Greasy side chains and exposed peptide backbone ask different things of a binding partner: the first need a close nonpolar fit, the second well-placed hydrogen bonds. The site considered here, on a flavodoxin-like domain-containing protein from an Omnitrophica bacterium, presents both, with a phenylalanine-rich helical surface beside a set of loops. The binder is a nanobody. All structures and effects on binding described here are computed by a predictive model, and none is measured at the bench.

The target sequence is: MKVAIVFYSFSGNTEKAVLFLKNFFLRKNIPVEVFRLKPVKEETSFFRHGMQAFLKEAPPILEINYDLDSYDLVVFASPVWAFTISPALRSYLRKVKNLARKKIVCFLTFGSGVGAKKALRELESILKSKKAEIIFSKSLAGSKVENKSYLEESFRDLTKLF

The starting nanobody is: QVKLQESGGGLVQPGESLTLSCAVSVRNLPIPVMGWYRQAPGKQREMVASILIDGNTKYLDSVKGRFTVSRDNTKNTVKLQMNSLKPEDTAIYYCNAGLVRRGRAVEYWGQGTQVTVSS

Backbone model:
Amino acid sequence: MKVAIVFYSFSGNTEKAVLFLKNFFLRKNIPVEVFRLKPVKEETSFFRHGMQAFLKEAPPILEINYDLDSYDLVVFASPVWAFTISPALRSYLRKVKNLARKKIVCFLTFGSGVGAKKALRELESILKSKKAEIIFSKSLAGSKVENKSYLEESFRDLTKLF
Amino acid sequence: QVKLQESGGGLVQPGESLTLSCAVSVRNLPIPVMGWYRQAPGKQREMVASILIDGNTKYLDSVKGRFTVSRDNTKNTVKLQMNSLKPEDTAIYYCNAGLVRRGRAVEYWGQGTQVTVSS
């Protein structure tokens, strides 16, 4: 079994939850590759990031692997902004290849929680349109990602499968 | 025409609180981003607090834990609750909003309200 984790993180909250999953898979002797998405123009302010998310823009991102055929499980993660996924994740998903029948985990980190369900449904819809098999889908409070018990509880239905 | 109207500034003593409010005069248009910036004499304008239409927030590190930004999407208002005010918080505070016009982000500013924290 071989896992890919593809994510965007602005404030570090999504990254902390990604590191929890990376460490979980490594403890199970499951190889994990981590692909952090980076916009070409990283200096963009919180204002600009919020406007881009609301407009559902897919700005250029730094070159990265778009062919996930060699992985048995793929994790997608981003923060929730303006009721939707991050612009960087949207850019990746428009180019990604070979997700048909791929087992997918997805999670989003939220600040307020308002619109987190809408953002998660959108991500699920995008992945289903690519014929992916979503085995786990969850929204997490960004304020709680340093709490190990919170992360353990949040991912329990996923970690039970391994 | 989009107008941003601030209120709630004034003169206070250290440790006191103020609430700033800003109303955005727009109908039937979402306001994806609202927030507060400040500018002290001789300094660059800086973001103090920003809030997205879904309630996601960002704060300047020096005000985190003391200031709280909130918004009312039905009234198109944004508020800044400023607690434990310090002399270094003295500045003109500007309301800021981002709207979508003709498929593009457009940024709007209020005229500012003075906050003075005396020693």
């Amino acid at each position: 079994m071989k896992v890919a984790i593809v994510f965007y993180s602005f404030s570090g909250n999504t990254e902390k939850a990604v590191l929890f999953l990376k460490n979980f898979f490594l403890r199970k002797n499951i190889p994990v590759e981590v692909f952090r998405l980076k916009p070409v123009k990283e200096e963009t302010s919180f204002f600009r990031h919020g406007m881009q998310a609301f407009l559902k823009e897919a700005p250029p991102i730094l070159e990265i692997n778009y062919d996930l055929d060699s992985y048995d499980l793929v994790v997608f993660a981003s923060p929730v902004w303006a009721f939707t996924i991050s612009p960087a994740l949207r850019s990746y998903l428009r180019k990604v290849k070979n997700l048909a029948r791929k087992k997918i985990v997805c999670f989003l980190t939220f600040g307020s929680g308002v619109g987190a369900k809408k953002a998660l449904r959108e991500l699920e819809s995008i992945l289903k349109s690519k014929k992916a098999e979503i085995i786990f889908s969850k929204s997490l409070a960004g304020s709680k990602v340093e709490n190990k018990s919170y992360l353990e509880e949040s991912f329990r239905d996923l970690t039970k499968l391994f | 025409q989009v107008k941003l109207q601030e209120s709630g500034g004034g003169l206070v003593q250290p440790g006191e609180s103020l609430t700033l409010s800003c109303a955005v005069s727009v109908r039937n248009l979402p306001i994806p981003v609202m927030g507060w910036y400040r500018q002290a004499p001789g300094k660059q304008r800086e973001m103090v607090a920003s809030i997205l239409i879904d309630g996601n927030t960002k704060y300047l590190d020096s005000v985190k834990g003391r200031f709280t930004v909130s918004r009312d999407n039905t009234k198109n208002t944004v508020k800044l609750q400023m607690n434990s005010l310090k002399p270094e918080d003295t500045a003109i505070y500007y309301c800021n909003a981002g709207l979508v016009r003709r498929g593009r982000a457009v940024e709007y500013w209020g005229q500012g309200t003075q906050v003075t924290v005396s020693s």

Residues are numbered sequentially along each chain, not by an antibody scheme. Every mutation is in one of the nanobody's binding loops, CDR1 to CDR3. Each candidate is made from, and compared with, the best design so far, called the parent.

The first candidate is p.Ile53Thr + p.Gly103Leu. Ile53, in CDR2, rests against the target's Phe54 and Phe83, while Gly103, in CDR3, grazes target Leu55. Predicted affinity falls. Thr53 meets Ala82 and Phe83 but misses Phe54, and Leu103 remains marginal. A shorter, more polar side chain probably spans the two aromatic rings less well, although the leucine may share the blame.

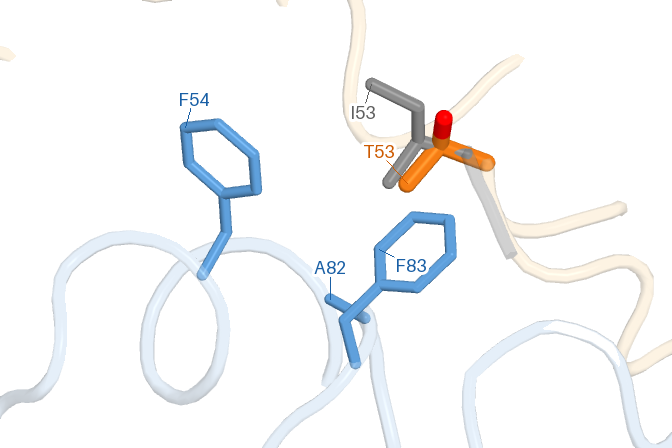
The p.Ile53Thr site with target Phe54, Ala82 and Phe83, showing the old side chain in gray, the new one in orange and target residues in blue. Each close-up shows one of several predicted models, with close polar atoms joined by dashes; the text follows the consensus of the predictions, so the two can differ.

In p.Val33Met + p.Leu52Phe, two nonpolar residues grow. Val33, in CDR1, lies against the target's Phe47, Gly50 and Met51, and Leu52, in CDR2, against its Phe46, Gly50 and Trp81. The pair is predicted to be very harmful. Met33 reaches Phe46 and keeps Phe47 but leaves Gly50 and Met51, while Phe52 loses Phe46. Together they may be too bulky to sit side by side against the helix.

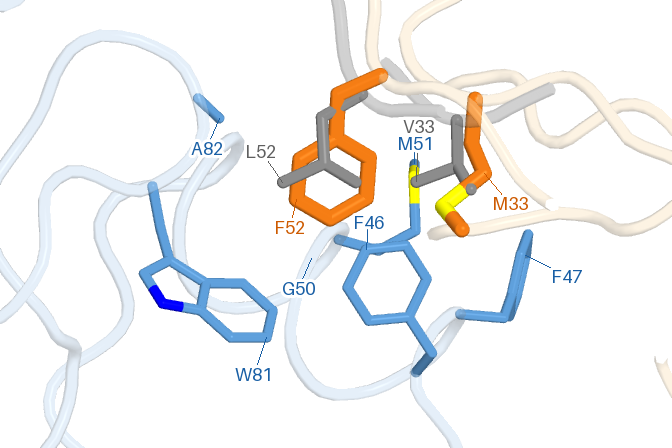
Mutations p.Leu52Phe and p.Val33Met amid target Phe46, Phe47, Gly50, Met51 and Trp81.

The candidate p.Gly55Asp + p.Gly98Ser gives side chains to two glycines. Gly55, in CDR2, skims the target's Ser112, and Gly98, in CDR3, skims its Phe47 and Met51. Predicted affinity falls. Both replacements touch the same residues just as lightly, but the nanobody's Glu107 loses contact with target Phe47. A small shift of CDR3 is one possible cause.

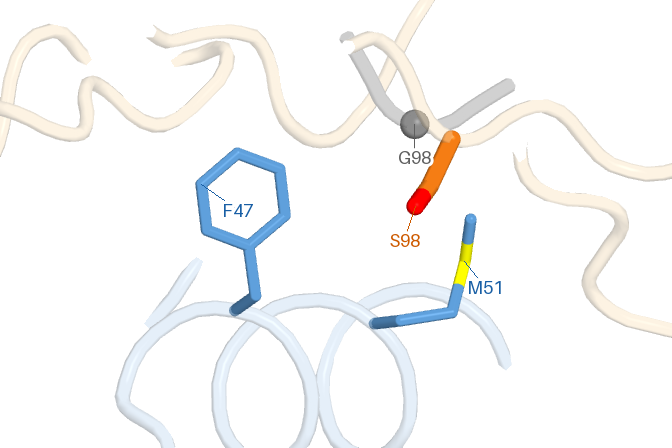
The p.Gly98Ser site beside target Phe47 and Met51.

Next comes p.Val33Ala + p.Arg104Glu, which trims the valine facing the target's Phe47, Gly50 and Met51 and reverses the charge of a CDR3 residue with no lasting target contact. This combination is predicted to be helpful. Ala33 keeps Phe47 and Met51 while releasing Gly50, Glu104 brushes target Leu55, and the nanobody's Glu107 gains a salt bridge to target Arg48. The smaller residue may let the helix settle closer, or the added negative charge may suit a basic target. Both mutations are carried forward.

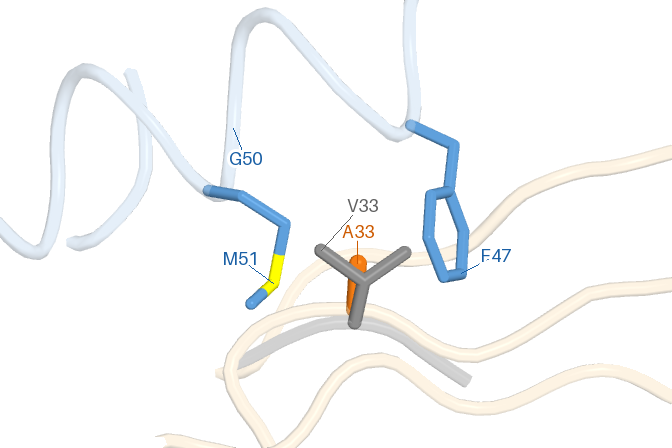
The p.Val33Ala site facing target Phe47, Gly50 and Met51.

The single mutation p.Gly55His puts a ring where the parent has only a glancing contact with target Ser112. Predicted affinity rises, and this candidate becomes the parent. His55 lightly touches both Ser112 and Val114 of the target. It may begin to cover the exposed valine, although such faint contacts explain the gain only in part.

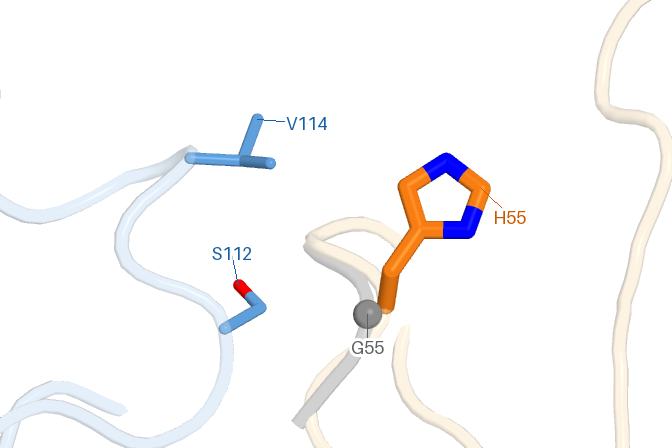
The p.Gly55His site near target Ser112 and Val114.

In p.Ala33Leu + p.Lys58Asn, the alanine being replaced meets the target's Phe47 and Met51, and the CDR2 lysine lies along its Phe10 and Phe46. Predicted affinity falls sharply. Leu33 trades Met51 for Phe46, and Asn58 does not reach Phe10. Elsewhere, the nanobody's Asn56 loses Phe46, its Asn96 loses Phe47, and the salt bridge to Arg48 breaks. Such scattered losses suggest that leucine wedges the surfaces apart, though shortening the lysine may also cost something.

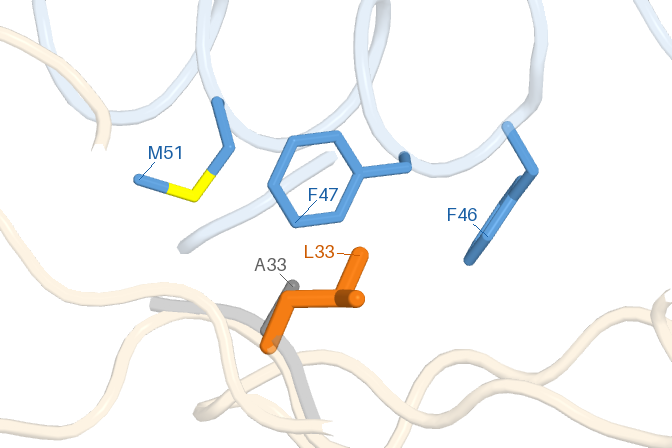
The p.Ala33Leu site with target Phe46, Phe47 and Met51.

The candidate p.Ile53Phe + p.Leu99Pro alters an isoleucine now nestled among the target's Phe54, Ala82 and Phe83, and a CDR3 leucine that grazes its Met51. It is predicted to be severely harmful. The model cannot place the nanobody reliably, so there are no new contacts to read. A rigid ring may not fit the isoleucine's niche, and proline may distort CDR3.

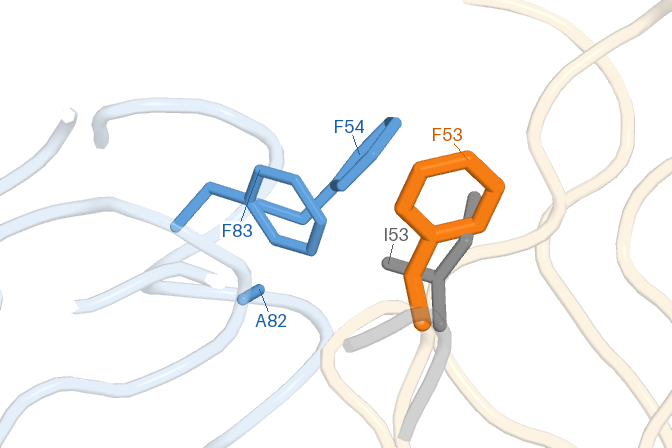
The p.Ile53Phe site among target Phe54, Ala82 and Phe83.

With p.Ile53Ala + p.Gly98Asn, the same isoleucine shrinks, and the glycine skirting target Phe47 and Met51 gains an amide. Predicted affinity falls steeply, and again no dependable complex emerges. Alanine would give up most of the nonpolar contact with the target's Phe54 and Phe83, while asparagine could crowd the helix. Either might account for the result.

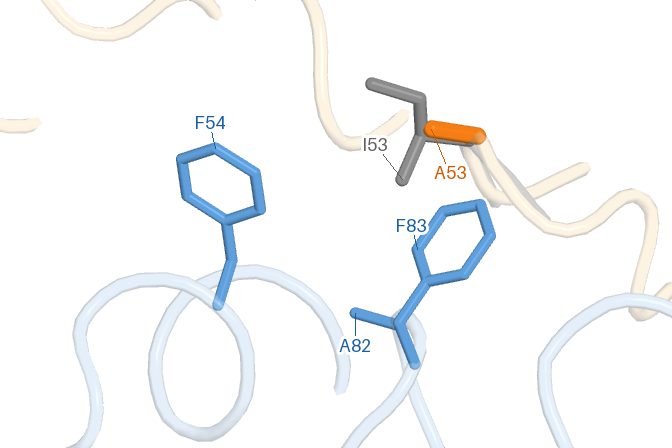
The p.Ile53Ala site with target Phe54, Ala82 and Phe83.

The mutation p.Val100Tyr enlarges a CDR3 residue that sits against the target's Phe54 and Leu55. On its own, it is predicted to be very harmful. Tyr100 contacts Met51 and Leu55 and hydrogen-bonds to the Met51 backbone, but it loses Phe54, and the nanobody's Ala33 parts from Met51. The new hydrogen bond apparently cannot repay the disruption of a compact hydrophobic fit.

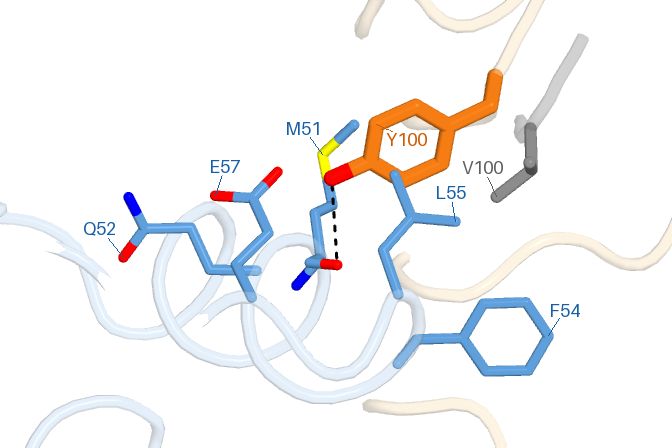
The p.Val100Tyr site alongside target Met51, Phe54 and Leu55.

Two CDR2 neighbors change in p.His55Tyr + p.Asn56Glu. His55 brushes the target's Ser112 and Val114, while Asn56 touches its Phe46 and hydrogen-bonds to its Val80 backbone. Predicted affinity rises. Tyr55 makes firm contact with Val114. Glu56 exchanges the old partners for Gly111 and Ser112, hydrogen-bonding to the backbone of both and to the serine side chain. Flavodoxin folds commonly cradle a cofactor with their loops, and backbone NH groups in loops can suit a carboxylate well. The credit cannot be divided between the mutations, and both pass into the new parent.

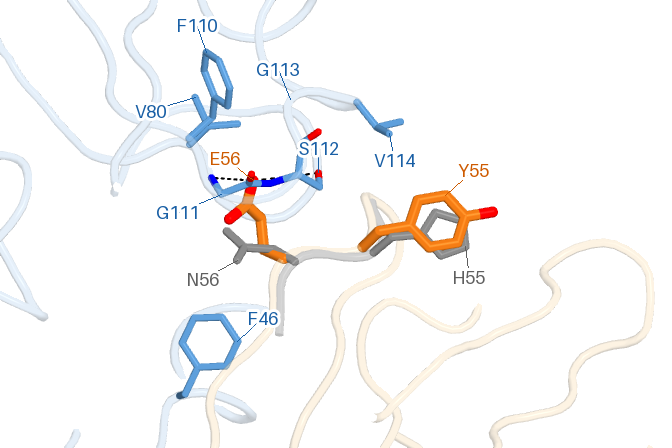
Mutations p.Asn56Glu and p.His55Tyr with target Phe46, Val80 and the stretch from Phe110 to Val114.

The candidate p.Ala33Thr adds a methyl and a hydroxyl to the alanine facing target Phe47 and Met51. This is predicted to be harmful. Thr33 keeps both partners, but the nanobody's Ser50 loses target Phe46. With no second mutation involved, the result suggests that this spot tolerates little extra bulk or polarity.

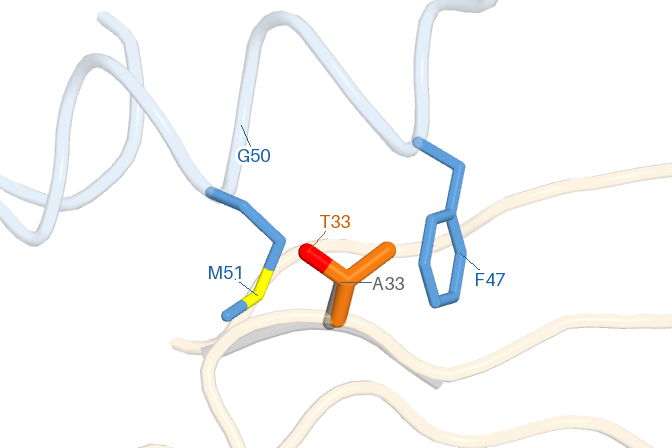
The p.Ala33Thr site opposite target Phe47, Gly50 and Met51.

In p.Leu52Val + p.Asn96Ile, the original leucine lies among the target's Phe46, Gly50 and Trp81, and the CDR3 asparagine meets its Phe47. A large fall in affinity is predicted, with no trustworthy binding arrangement. Valine may be too short to fill the space between Phe46 and Trp81, and branched isoleucine may fit poorly beside Phe47, but there are no contacts to test either idea.

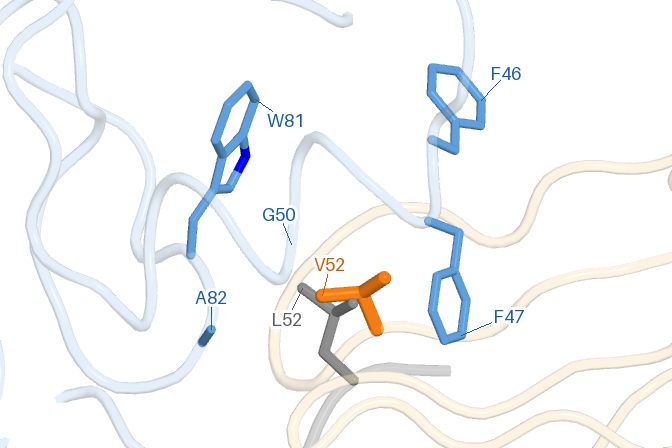
The p.Leu52Val site amid target Phe46, Phe47, Gly50, Trp81 and Ala82.

The pair p.Ile53Ser + p.Lys58Arg replaces the isoleucine touching target Phe54, Ala82 and Phe83 and the lysine touching target Phe10 and Phe46. Predicted affinity falls. Arg58 preserves the lysine's contacts, whereas Ser53 loses Phe54 and only skims Ala82 and Phe83. The small polar serine is thus the likelier cause, echoing the earlier threonine.

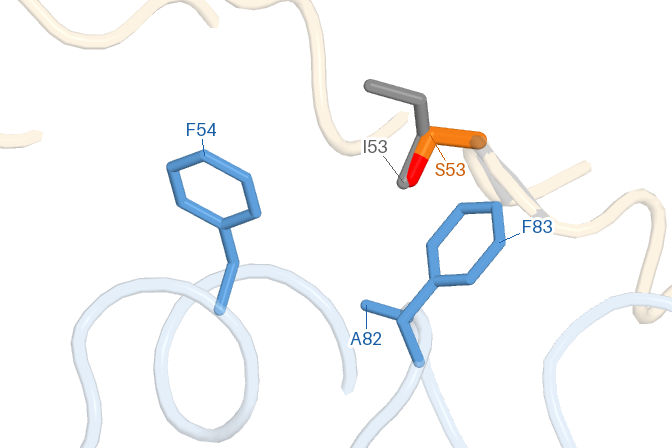
The p.Ile53Ser site with target Phe54, Ala82 and Phe83.

The candidate p.Gly35Leu + p.Ala105Leu enlarges a CDR1 glycine that grazes target Phe47 and a CDR3 alanine that rests on target Met51. The combination is predicted to be highly harmful, and the nanobody's placement becomes uncertain. These small residues may be what leaves room for the target's large side chains, so either leucine could obstruct the approach.

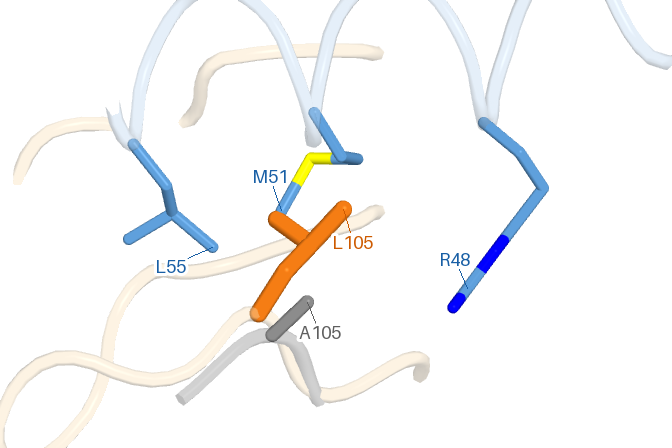
The p.Ala105Leu variant laid onto the parent's pose, with target Arg48, Met51 and Leu55.

In p.Asp54Val + p.Gly98Met, the glycine near target Phe47 and Met51 changes together with a CDR2 aspartate. Asp54 lies against the target's Ala82 and Phe83 and hydrogen-bonds to their backbone, while its own backbone bonds to target Ser112. Predicted affinity falls sharply, and the model settles on no reliable complex. Valine cannot make the carboxylate's hydrogen bonds, and methionine may be too large for the glycine's place.

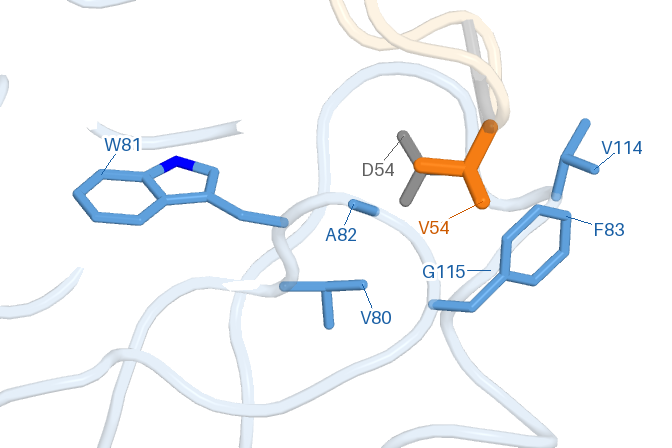
The p.Asp54Val variant laid onto the parent's pose, with target Val80 to Phe83, Val114 and Gly115.

The candidate p.Ala33Val + p.Glu56Asn restores two starting residues, replacing the alanine against target Phe47 and Met51 and the glutamate bonded to target Gly111 and Ser112. It is predicted to be strongly harmful. Val33 regains Gly50. Asn56 bonds to the backbone of Val80, Gly111 and Ser112 but not to the serine side chain, and the salt bridge from nanobody Glu107 to target Arg48 disappears. That bridge is also absent with Val33 in the starting design and with Leu33, which hints that bulk here holds the helix away. Losing the charge at position 56 may add to the cost.

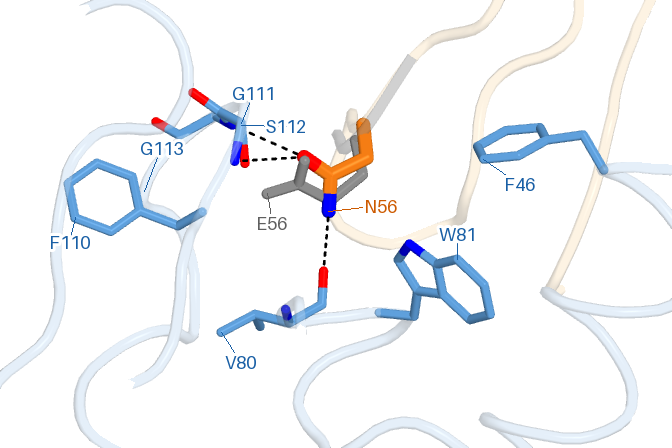
The p.Glu56Asn site with target Phe46, Val80, Trp81 and Phe110 to Gly113.

With p.Ala33Pro + p.Asp54Glu, the alanine facing target Phe47 and Met51 becomes cyclic, and the aspartate bonded to the backbone of target Ala82 and Phe83 lengthens. Predicted affinity falls a long way, and no credible placement is found. Glutamate keeps the charge but may overshoot the backbone groups, while a proline directly after the nanobody's Pro32 could strain CDR1.

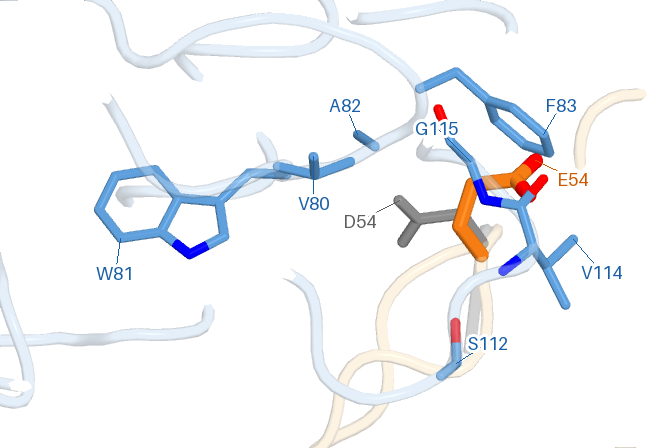
The p.Asp54Glu variant laid onto the parent's pose, with target Val80 to Phe83, Ser112, Val114 and Gly115.

The best design overall is the start with p.Val33Ala + p.Gly55Tyr + p.Asn56Glu + p.Arg104Glu. Its predicted affinity is far higher than the starting nanobody's, and its interface is modelled with confidence.

Its sequence is: QVKLQESGGGLVQPGESLTLSCAVSVRNLPIPAMGWYRQAPGKQREMVASILIDYETKYLDSVKGRFTVSRDNTKNTVKLQMNSLKPEDTAIYYCNAGLVRRGEAVEYWGQGTQVTVSS

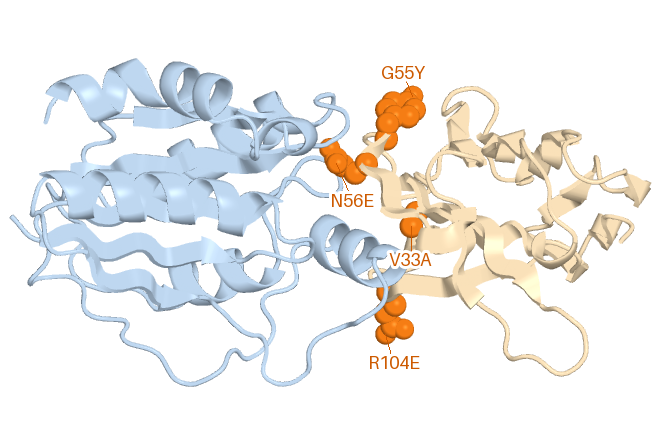
The whole final complex, with the target in pale blue, the nanobody in pale orange and the side chains that differ from the start as orange spheres.

Against the target's helical surface, the predictions favor compact nonpolar side chains. The nanobody's Ala33 faces Phe47 and Met51, its Leu52 sits between Phe46 and Trp81, its Ile53 spans Phe54 and Phe83, and its Val100 meets Phe54 and Leu55. Nanobody Pro30, Pro32, Ser50, Lys58, Asn96 and Ala105 complete this contact, and Glu107 pairs with target Arg48.

At the target's loops, the predictions favor carboxylates of suitable reach on the nanobody: Asp54 for the backbone of Ala82 and Phe83, and Glu56 for Gly111 and Ser112. Between them, position 55 does best with an aromatic ring near target Val114.

The predictions argue against anything larger than alanine at nanobody position 33 and against tyrosine at 100, each supported by a single mutation. They also disfavor replacing Leu52, Ile53 or Asp54 and enlarging Gly35, Gly98 or Ala105, though that evidence comes only from paired mutations.